Designing a nanobody against a Bacillaceae peptidoglycan hydrolase-like protein

A glutamate on a target helix, cradled by the backbone of the nanobody's CDR2 loop, marks this site. The target is a Bacillaceae peptidoglycan hydrolase-like protein with a peptidoglycan-binding domain. All structures and outcomes here are computed predictions, not measurements.

Target: MILRHGDRGKNVEQLQEDLLTLGENLPNYGADGHFGDETEAAVRSFQSRHNLHVDGVVGPETFGQIERLLAADEELYRVQVGAFSTRENAETIEEQLKNDGYDTYIVKG

Starting nanobody: QVQLQESGGGLVQAGGSLRLSCAASGRTSNPHIMGWFRQAPGKEREFVAAIGRWAGTTKYVDSVKGRFTISRDNSKNTVYLEMNSLKPEDTAVYYCGASDDMRRSWRNEERYDYWGQGTQVTVSS

Here is the predicted structure of the unmutated complex.
Amino acid sequence: MILRHGDRGKNVEQLQEDLLTLGENLPNYGADGHFGDETEAAVRSFQSRHNLHVDGVVGPETFGQIERLLAADEELYRVQVGAFSTRENAETIEEQLKNDGYDTYIVKG
Amino acid sequence: QVQLQESGGGLVQAGGSLRLSCAASGRTSNPHIMGWFRQAPGKEREFVAAIGRWAGTTKYVDSVKGRFTISRDNSKNTVYLEMNSLKPEDTAVYYCGASDDMRRSWRNEERYDYWGQGTQVTVSS
């Protein structure tokens, strides 16, 4: 499978969501299922950041790097920072951590 | 739509080996992720191993590391599970699964869109 400028559909939408997950930007159209100039620029940026051939075309080399990075992101180490009797108290701490630049979520248990 | 067919199950004594195969067919190209899960009687289906299409990235449950090897032949749309040093605890129905979404956890059965019918592996002591 190869994806390039002008392609449309579910495979393009999936690629766009992968690129967003991996820190690229699609500021105007997002994951709209259309491989346009914005998506090509994001692909070129991804290829450059990861020392791939920079051609704006997503083939086996670029898909391979996407696969490796997405597989690594699945293996997260989590730190539980507290346990609270009310959701409001947990949300107060969550907001403070998000303001300090951390990704957080709340687990009810 | 992807159709999955497992083969290679059977009866083997503890310490023995088996090789499972899962052939994918249908209208779509090779799935991005293929994996093996297993279900023993009275238990929930558990993750065993998975492999990616593009870089061959592999994942294993800890209890099979060093004993099982997953591999993939993209030209045949087939995934293999080489099982060595088999134990009675490995007795289960083994299911092949496939997914086109690499962002989801490869270990979570709910993220796989396609399943085979299963093949029985029985390891006697």

Numbering is sequential along each chain, and residues are the binder's unless marked as the target's. The glutamate is target E67. Beside it, W54 rests on target M1, P60 and F63, while K59, R103 and R107 pair with acidic target side chains.

1. Q: What happens with T to V at position 57 and D to N at 101? A: The candidate scores above the start and becomes the working design. V57 loses threonine's side-chain hydrogen bond to target E67, keeps the backbone bond, and packs against target R68 and A71. N101 rests on target Q14 instead of hydrogen-bonding to it, and removes a negative charge near target D18. Better packing or less repulsion could explain the gain.

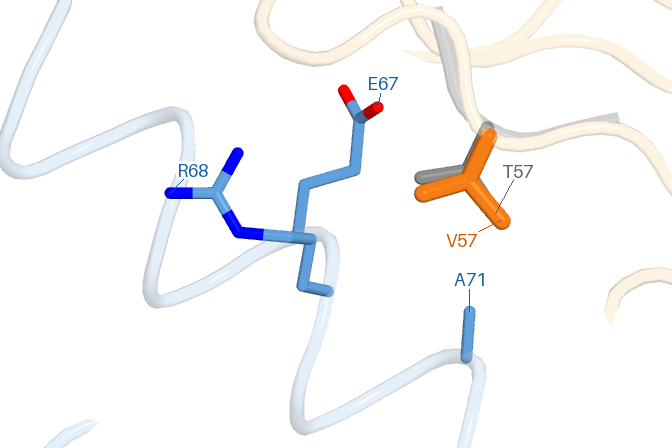
T to V at 57, with the old side chain gray, the new one orange, and target E67, R68 and A71 blue. Only one of the repeated predictions is pictured each time, with dashes for its possible hydrogen bonds; the text follows the consensus of the predictions, so the two can differ.

2. Q: What about G to N at 52, R to I at 103 and R to V at 107? A: This scores far below the working design. The old residues only brush the target, G52 at target E67, and no reliable pose emerges, so contacts cannot explain the fall.

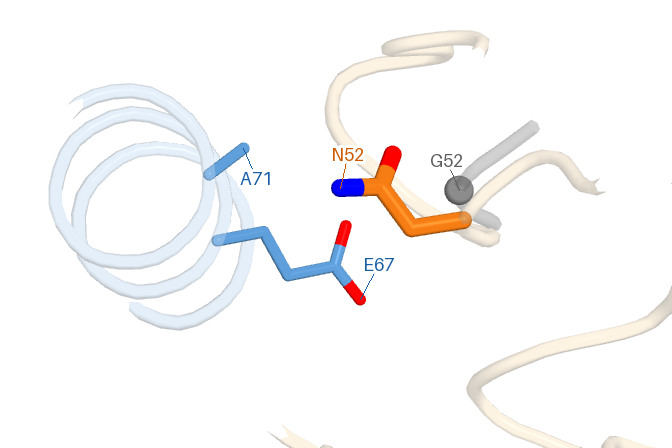
G to N at 52, with target E67 and A71.

3. Q: And H to N at 32, A to G at 55 and R to D at 104? A: The candidate lands far below the working design. The pose shifts, and G55 lacks alanine's packing against target G64 and R68. Position 104, its charge reversed, leaves target L70 and D73 for a salt bridge with target R78, apparently a poor exchange.

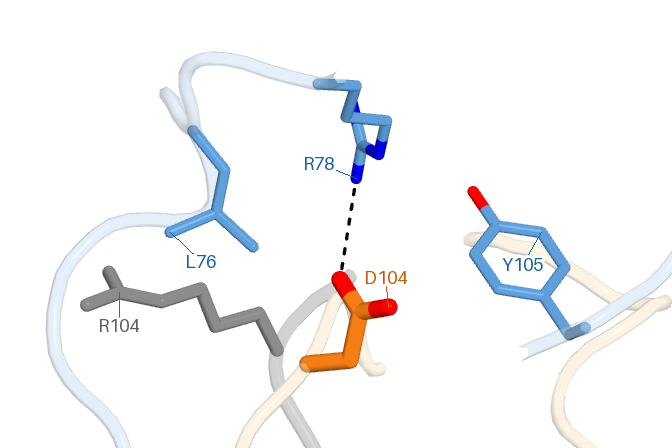
R to D at 104, the old binder overlaid on the new pose, with target L76, R78 and Y105.

4. Q: How do A to G at 55, G to R at 56 and M to T at 102 fare? A: They score far below the working design. In a shifted pose, R56 lies across target P60, F63, G64 and E67, perhaps displacing W54, which leaves target P60. T102 loses methionine's packing against target F63, I66 and E67.

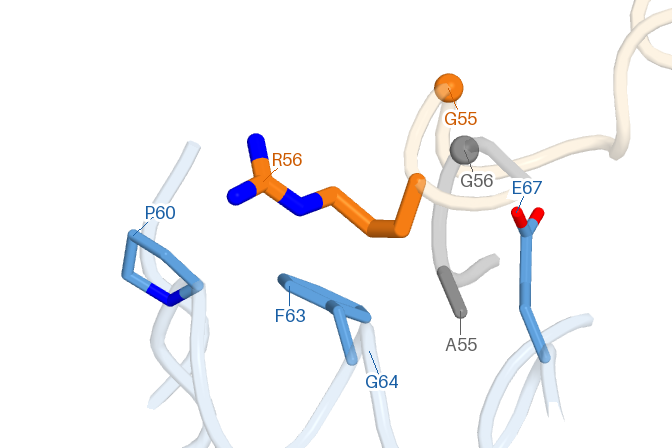
G to R at 56 and A to G at 55, the old binder overlaid on the new pose, with target P60, F63, G64 and E67.

5. Q: What follows from G to F at 52, V to P at 57 and W to Q at 106? A: The result is far below the working design, with no dependable pose. V57 had bonded to target E67 through its backbone, and proline has no amide hydrogen to donate, which is one possible cause.

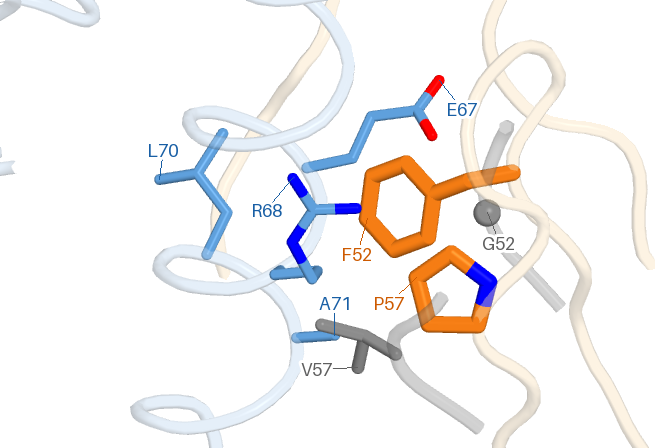
V to P at 57 and G to F at 52, with target E67, R68, L70 and A71.

6. Q: What of V to N at 57, N to T at 101 and R to N at 107? A: This candidate scores far below the working design. N57 keeps valine's contacts, T101 hydrogen-bonds to target Q14, and N107 loses a light touch on target E74 and E75. R104 stops packing against target D73, but such modest changes hardly explain the drop.

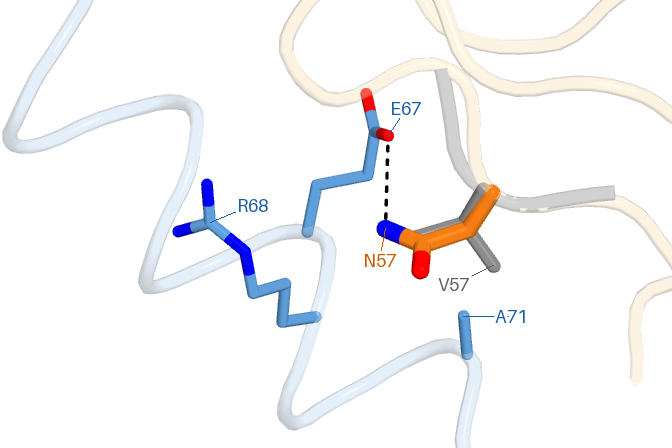
V to N at 57, with target E67, R68 and A71.

7. Q: Where do M to R at 102 and W to Y at 106 land? A: Far below the working design. R102 gains a salt bridge to target D18 but abandons target F63, I66 and E67. Y106 stays against target A71, losing the packing on target E67 and backbone bond to target E74. A new charge pair seemingly cannot repay those losses.

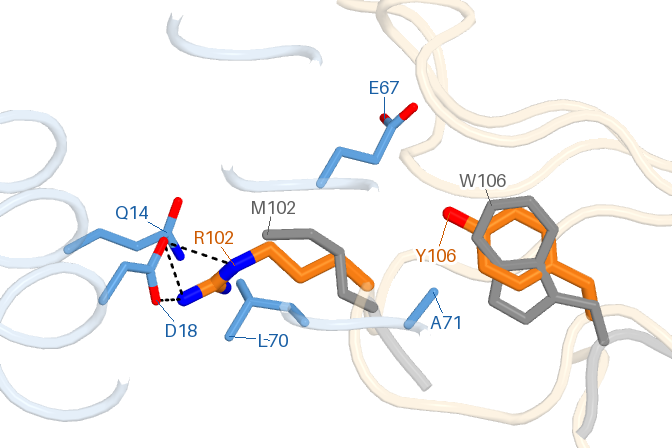
M to R at 102 and W to Y at 106, the old binder overlaid on the new pose, with target Q14, D18, E67, L70 and A71.

8. Q: How about M to W at 102, R to N at 104 and R to K at 107? A: The candidate scores below the working design. W102 trades target F63 for target L70, and K107 pairs with target E75. N104 gives up arginine's packing and its salt bridge to target D73, which may outweigh the gains.

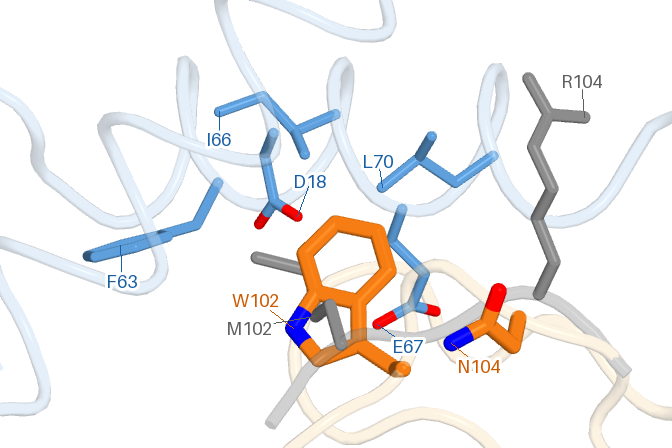
M to W at 102 and R to N at 104, the old binder overlaid on the new pose, with target D18, F63, I66, E67 and L70.

9. Q: What comes of G to D at 52, W to F at 54 and R to L at 104? A: They fall far below the working design, and the pose is uncertain. Aspartate may repel target E67, phenylalanine offers less surface to the hydrophobic patch, and leucine cannot form a salt bridge with target D73.

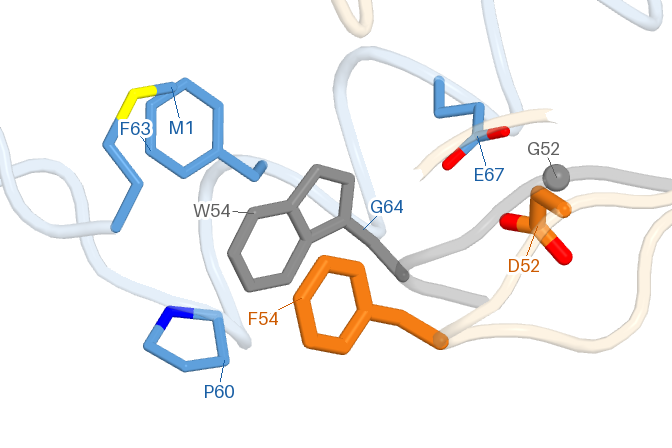
W to F at 54 and G to D at 52, with target M1, P60, F63, G64 and E67.

10. Q: And W to T at 54 with K to Y at 59? A: This pair scores far below the working design and cannot be placed reliably. Threonine is probably too small to cover target M1, P60 and F63, while tyrosine lacks the charge that paired K59 with target E74.

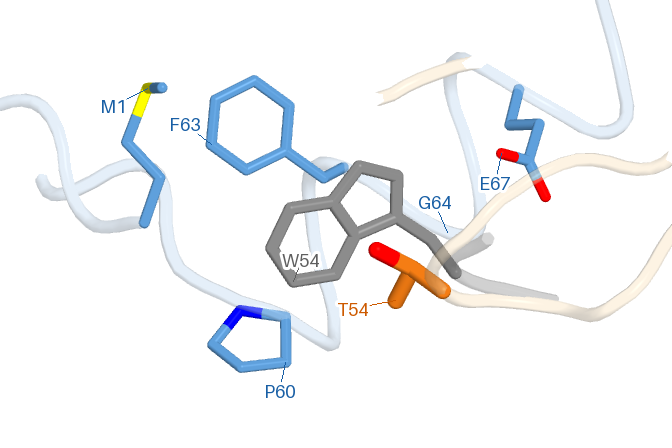
W to T at 54, with target M1, P60, F63, G64 and E67.

11. Q: What do G to D at 52, A to I at 55 and R to V at 103 bring? A: A candidate far below the working design, without a trustworthy pose. A55 had fitted against target G64 and R68, so larger side chains at 52 and 55 may crowd the loop around target E67.

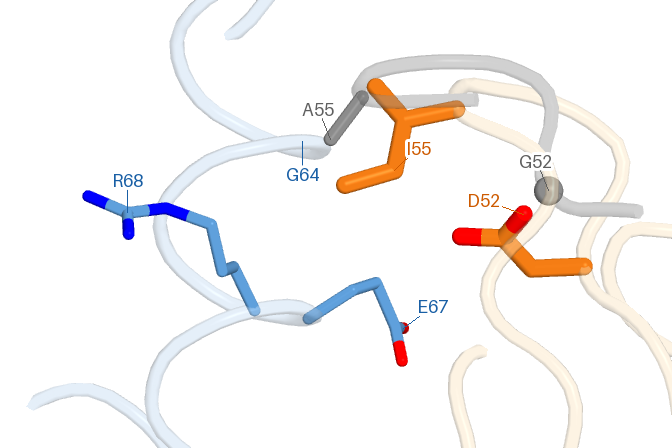
A to I at 55 and G to D at 52, with target G64, E67 and R68.

12. Q: How do R to K at 104, W to Y at 106 and D to N at 113 fare? A: They score above the working design and are carried forward. K104 leaves target D73 and only grazes target E74. Y106 packs against target A71 and E74, keeping the backbone bond, and R103 gains packing on target E17 and D18. N113 makes no lasting contact, though shedding negative charge may suit this acidic surface. Tyrosine also appears in candidate 7, so its companions evidently matter.

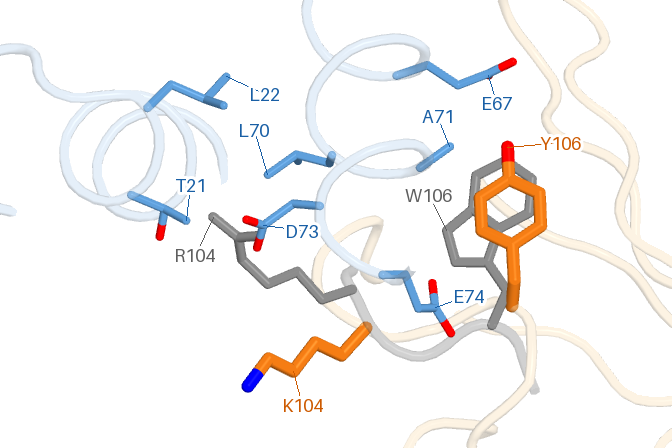
W to Y at 106 and R to K at 104, with target T21, L22, E67, L70, A71, D73 and E74.

13. Q: What about P to L at 31, E to G at 110 and R to K at 111? A: The candidate scores above the working design and replaces it. None of these positions steadily touches the target, before or after, so the effect is presumably indirect. D100 exchanges a backbone bond to target Q14 for a salt bridge with target K10, and R103 gains a hydrogen bond to target Q14.

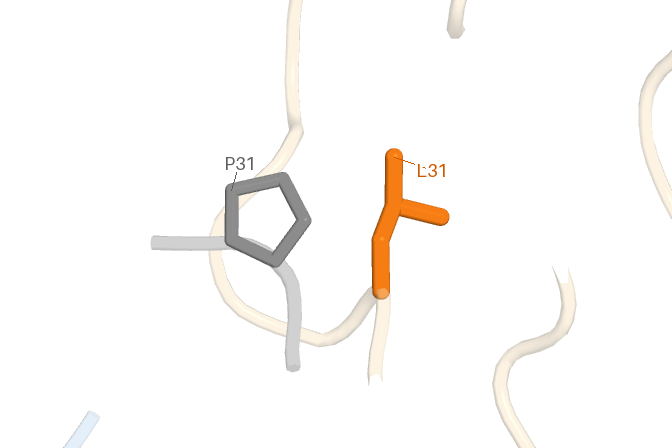
P to L at 31, with no target residue near enough to draw.

14. Q: What happens with M to Y at 102 and R to Y at 107? A: This scores below the working design. Y107 extends arginine's contact with target L76 to target E74 and E75, but Y102 leaves target I66 and E67. The salt bridges from K59 to target E75 and D100 to target K10 also vanish, plausibly adding to the cost.

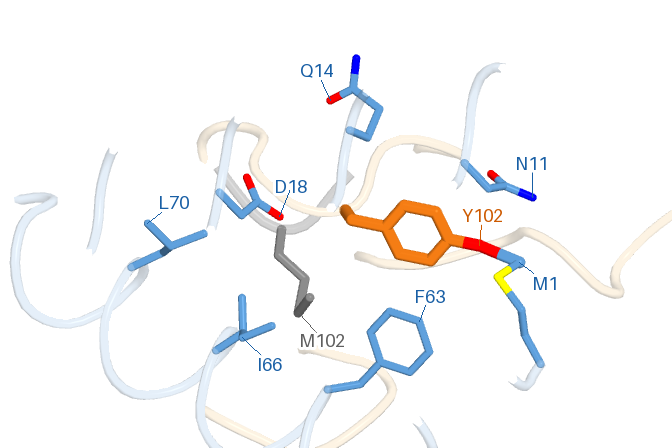
M to Y at 102, with target M1, N11, Q14, D18, F63, I66 and L70.

15. Q: Where do H to G at 32, D to Q at 100 and Y to R at 106 land? A: Far below the working design. Each removes something that may matter: packing against target F63 at 32, the salt bridge to target K10 at 100, and packing against target A71 at 106.

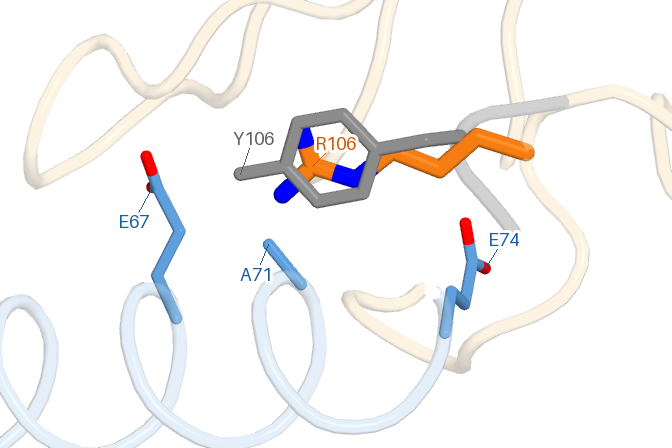
Y to R at 106, with target E67, A71 and E74.

16. Q: What of G to P at 52 and R to K at 103? A: The candidate scores far below the working design, with no convincing pose. R103 had hydrogen-bonded to target Q14 and paired with target D18. Lysine keeps the charge but may not reproduce that network, and proline may distort CDR2.

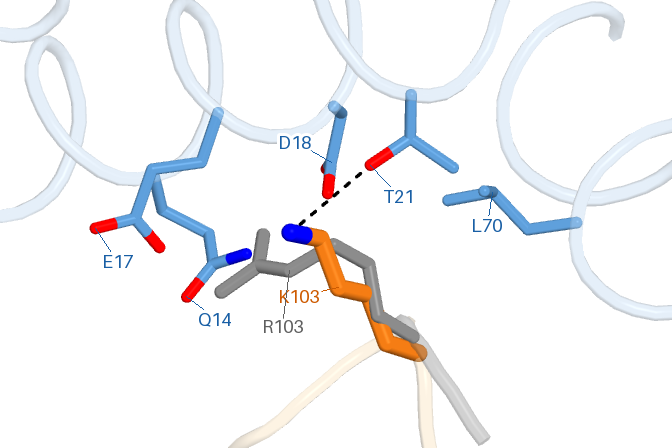
R to K at 103, with target Q14, E17, D18, T21 and L70.

Candidate 13, which also carries the substitutions of candidates 1 and 12, is the best overall. It scores far above the start, with a confidently predicted interface.

Final nanobody: QVQLQESGGGLVQAGGSLRLSCAASGRTSNLHIMGWFRQAPGKEREFVAAIGRWAGVTKYVDSVKGRFTISRDNSKNTVYLEMNSLKPEDTAVYYCGASDNMRKSYRNEGKYNYWGQGTQVTVSS

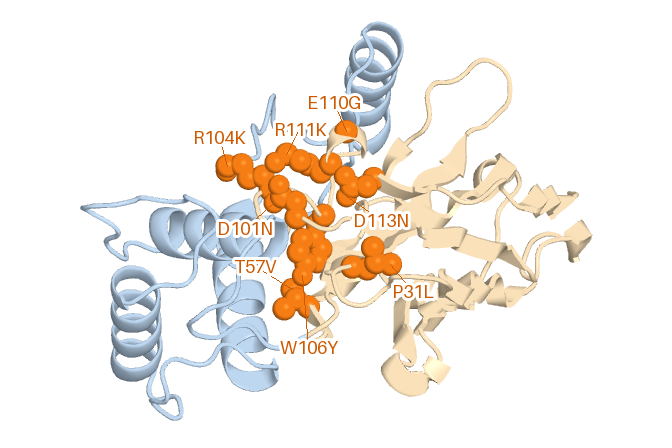
The final complex, with the target pale blue, the binder pale orange, and side chains that differ from the start as orange spheres.

What does this target want? The predictions favor a CDR2 backbone that wraps target E67 from positions 53 to 57, with tryptophan at 54 on the hydrophobic patch, small residues at 52, 55 and 56, and valine at 57. They favor methionine at 102 against target I66 and an aromatic ring at 106 against target A71. Around this core, they prefer positive side chains at 59, 103 and 104 facing target E75, D18 and D73, aspartate at 100 facing target K10, and neutral asparagine at 101.

They disfavor crowding CDR2, shrinking W54, replacing M102 or stripping those charges. Every candidate that replaces G52 lacks a reliable pose. Because substitutions always come in groups here, each single-position preference remains an inference.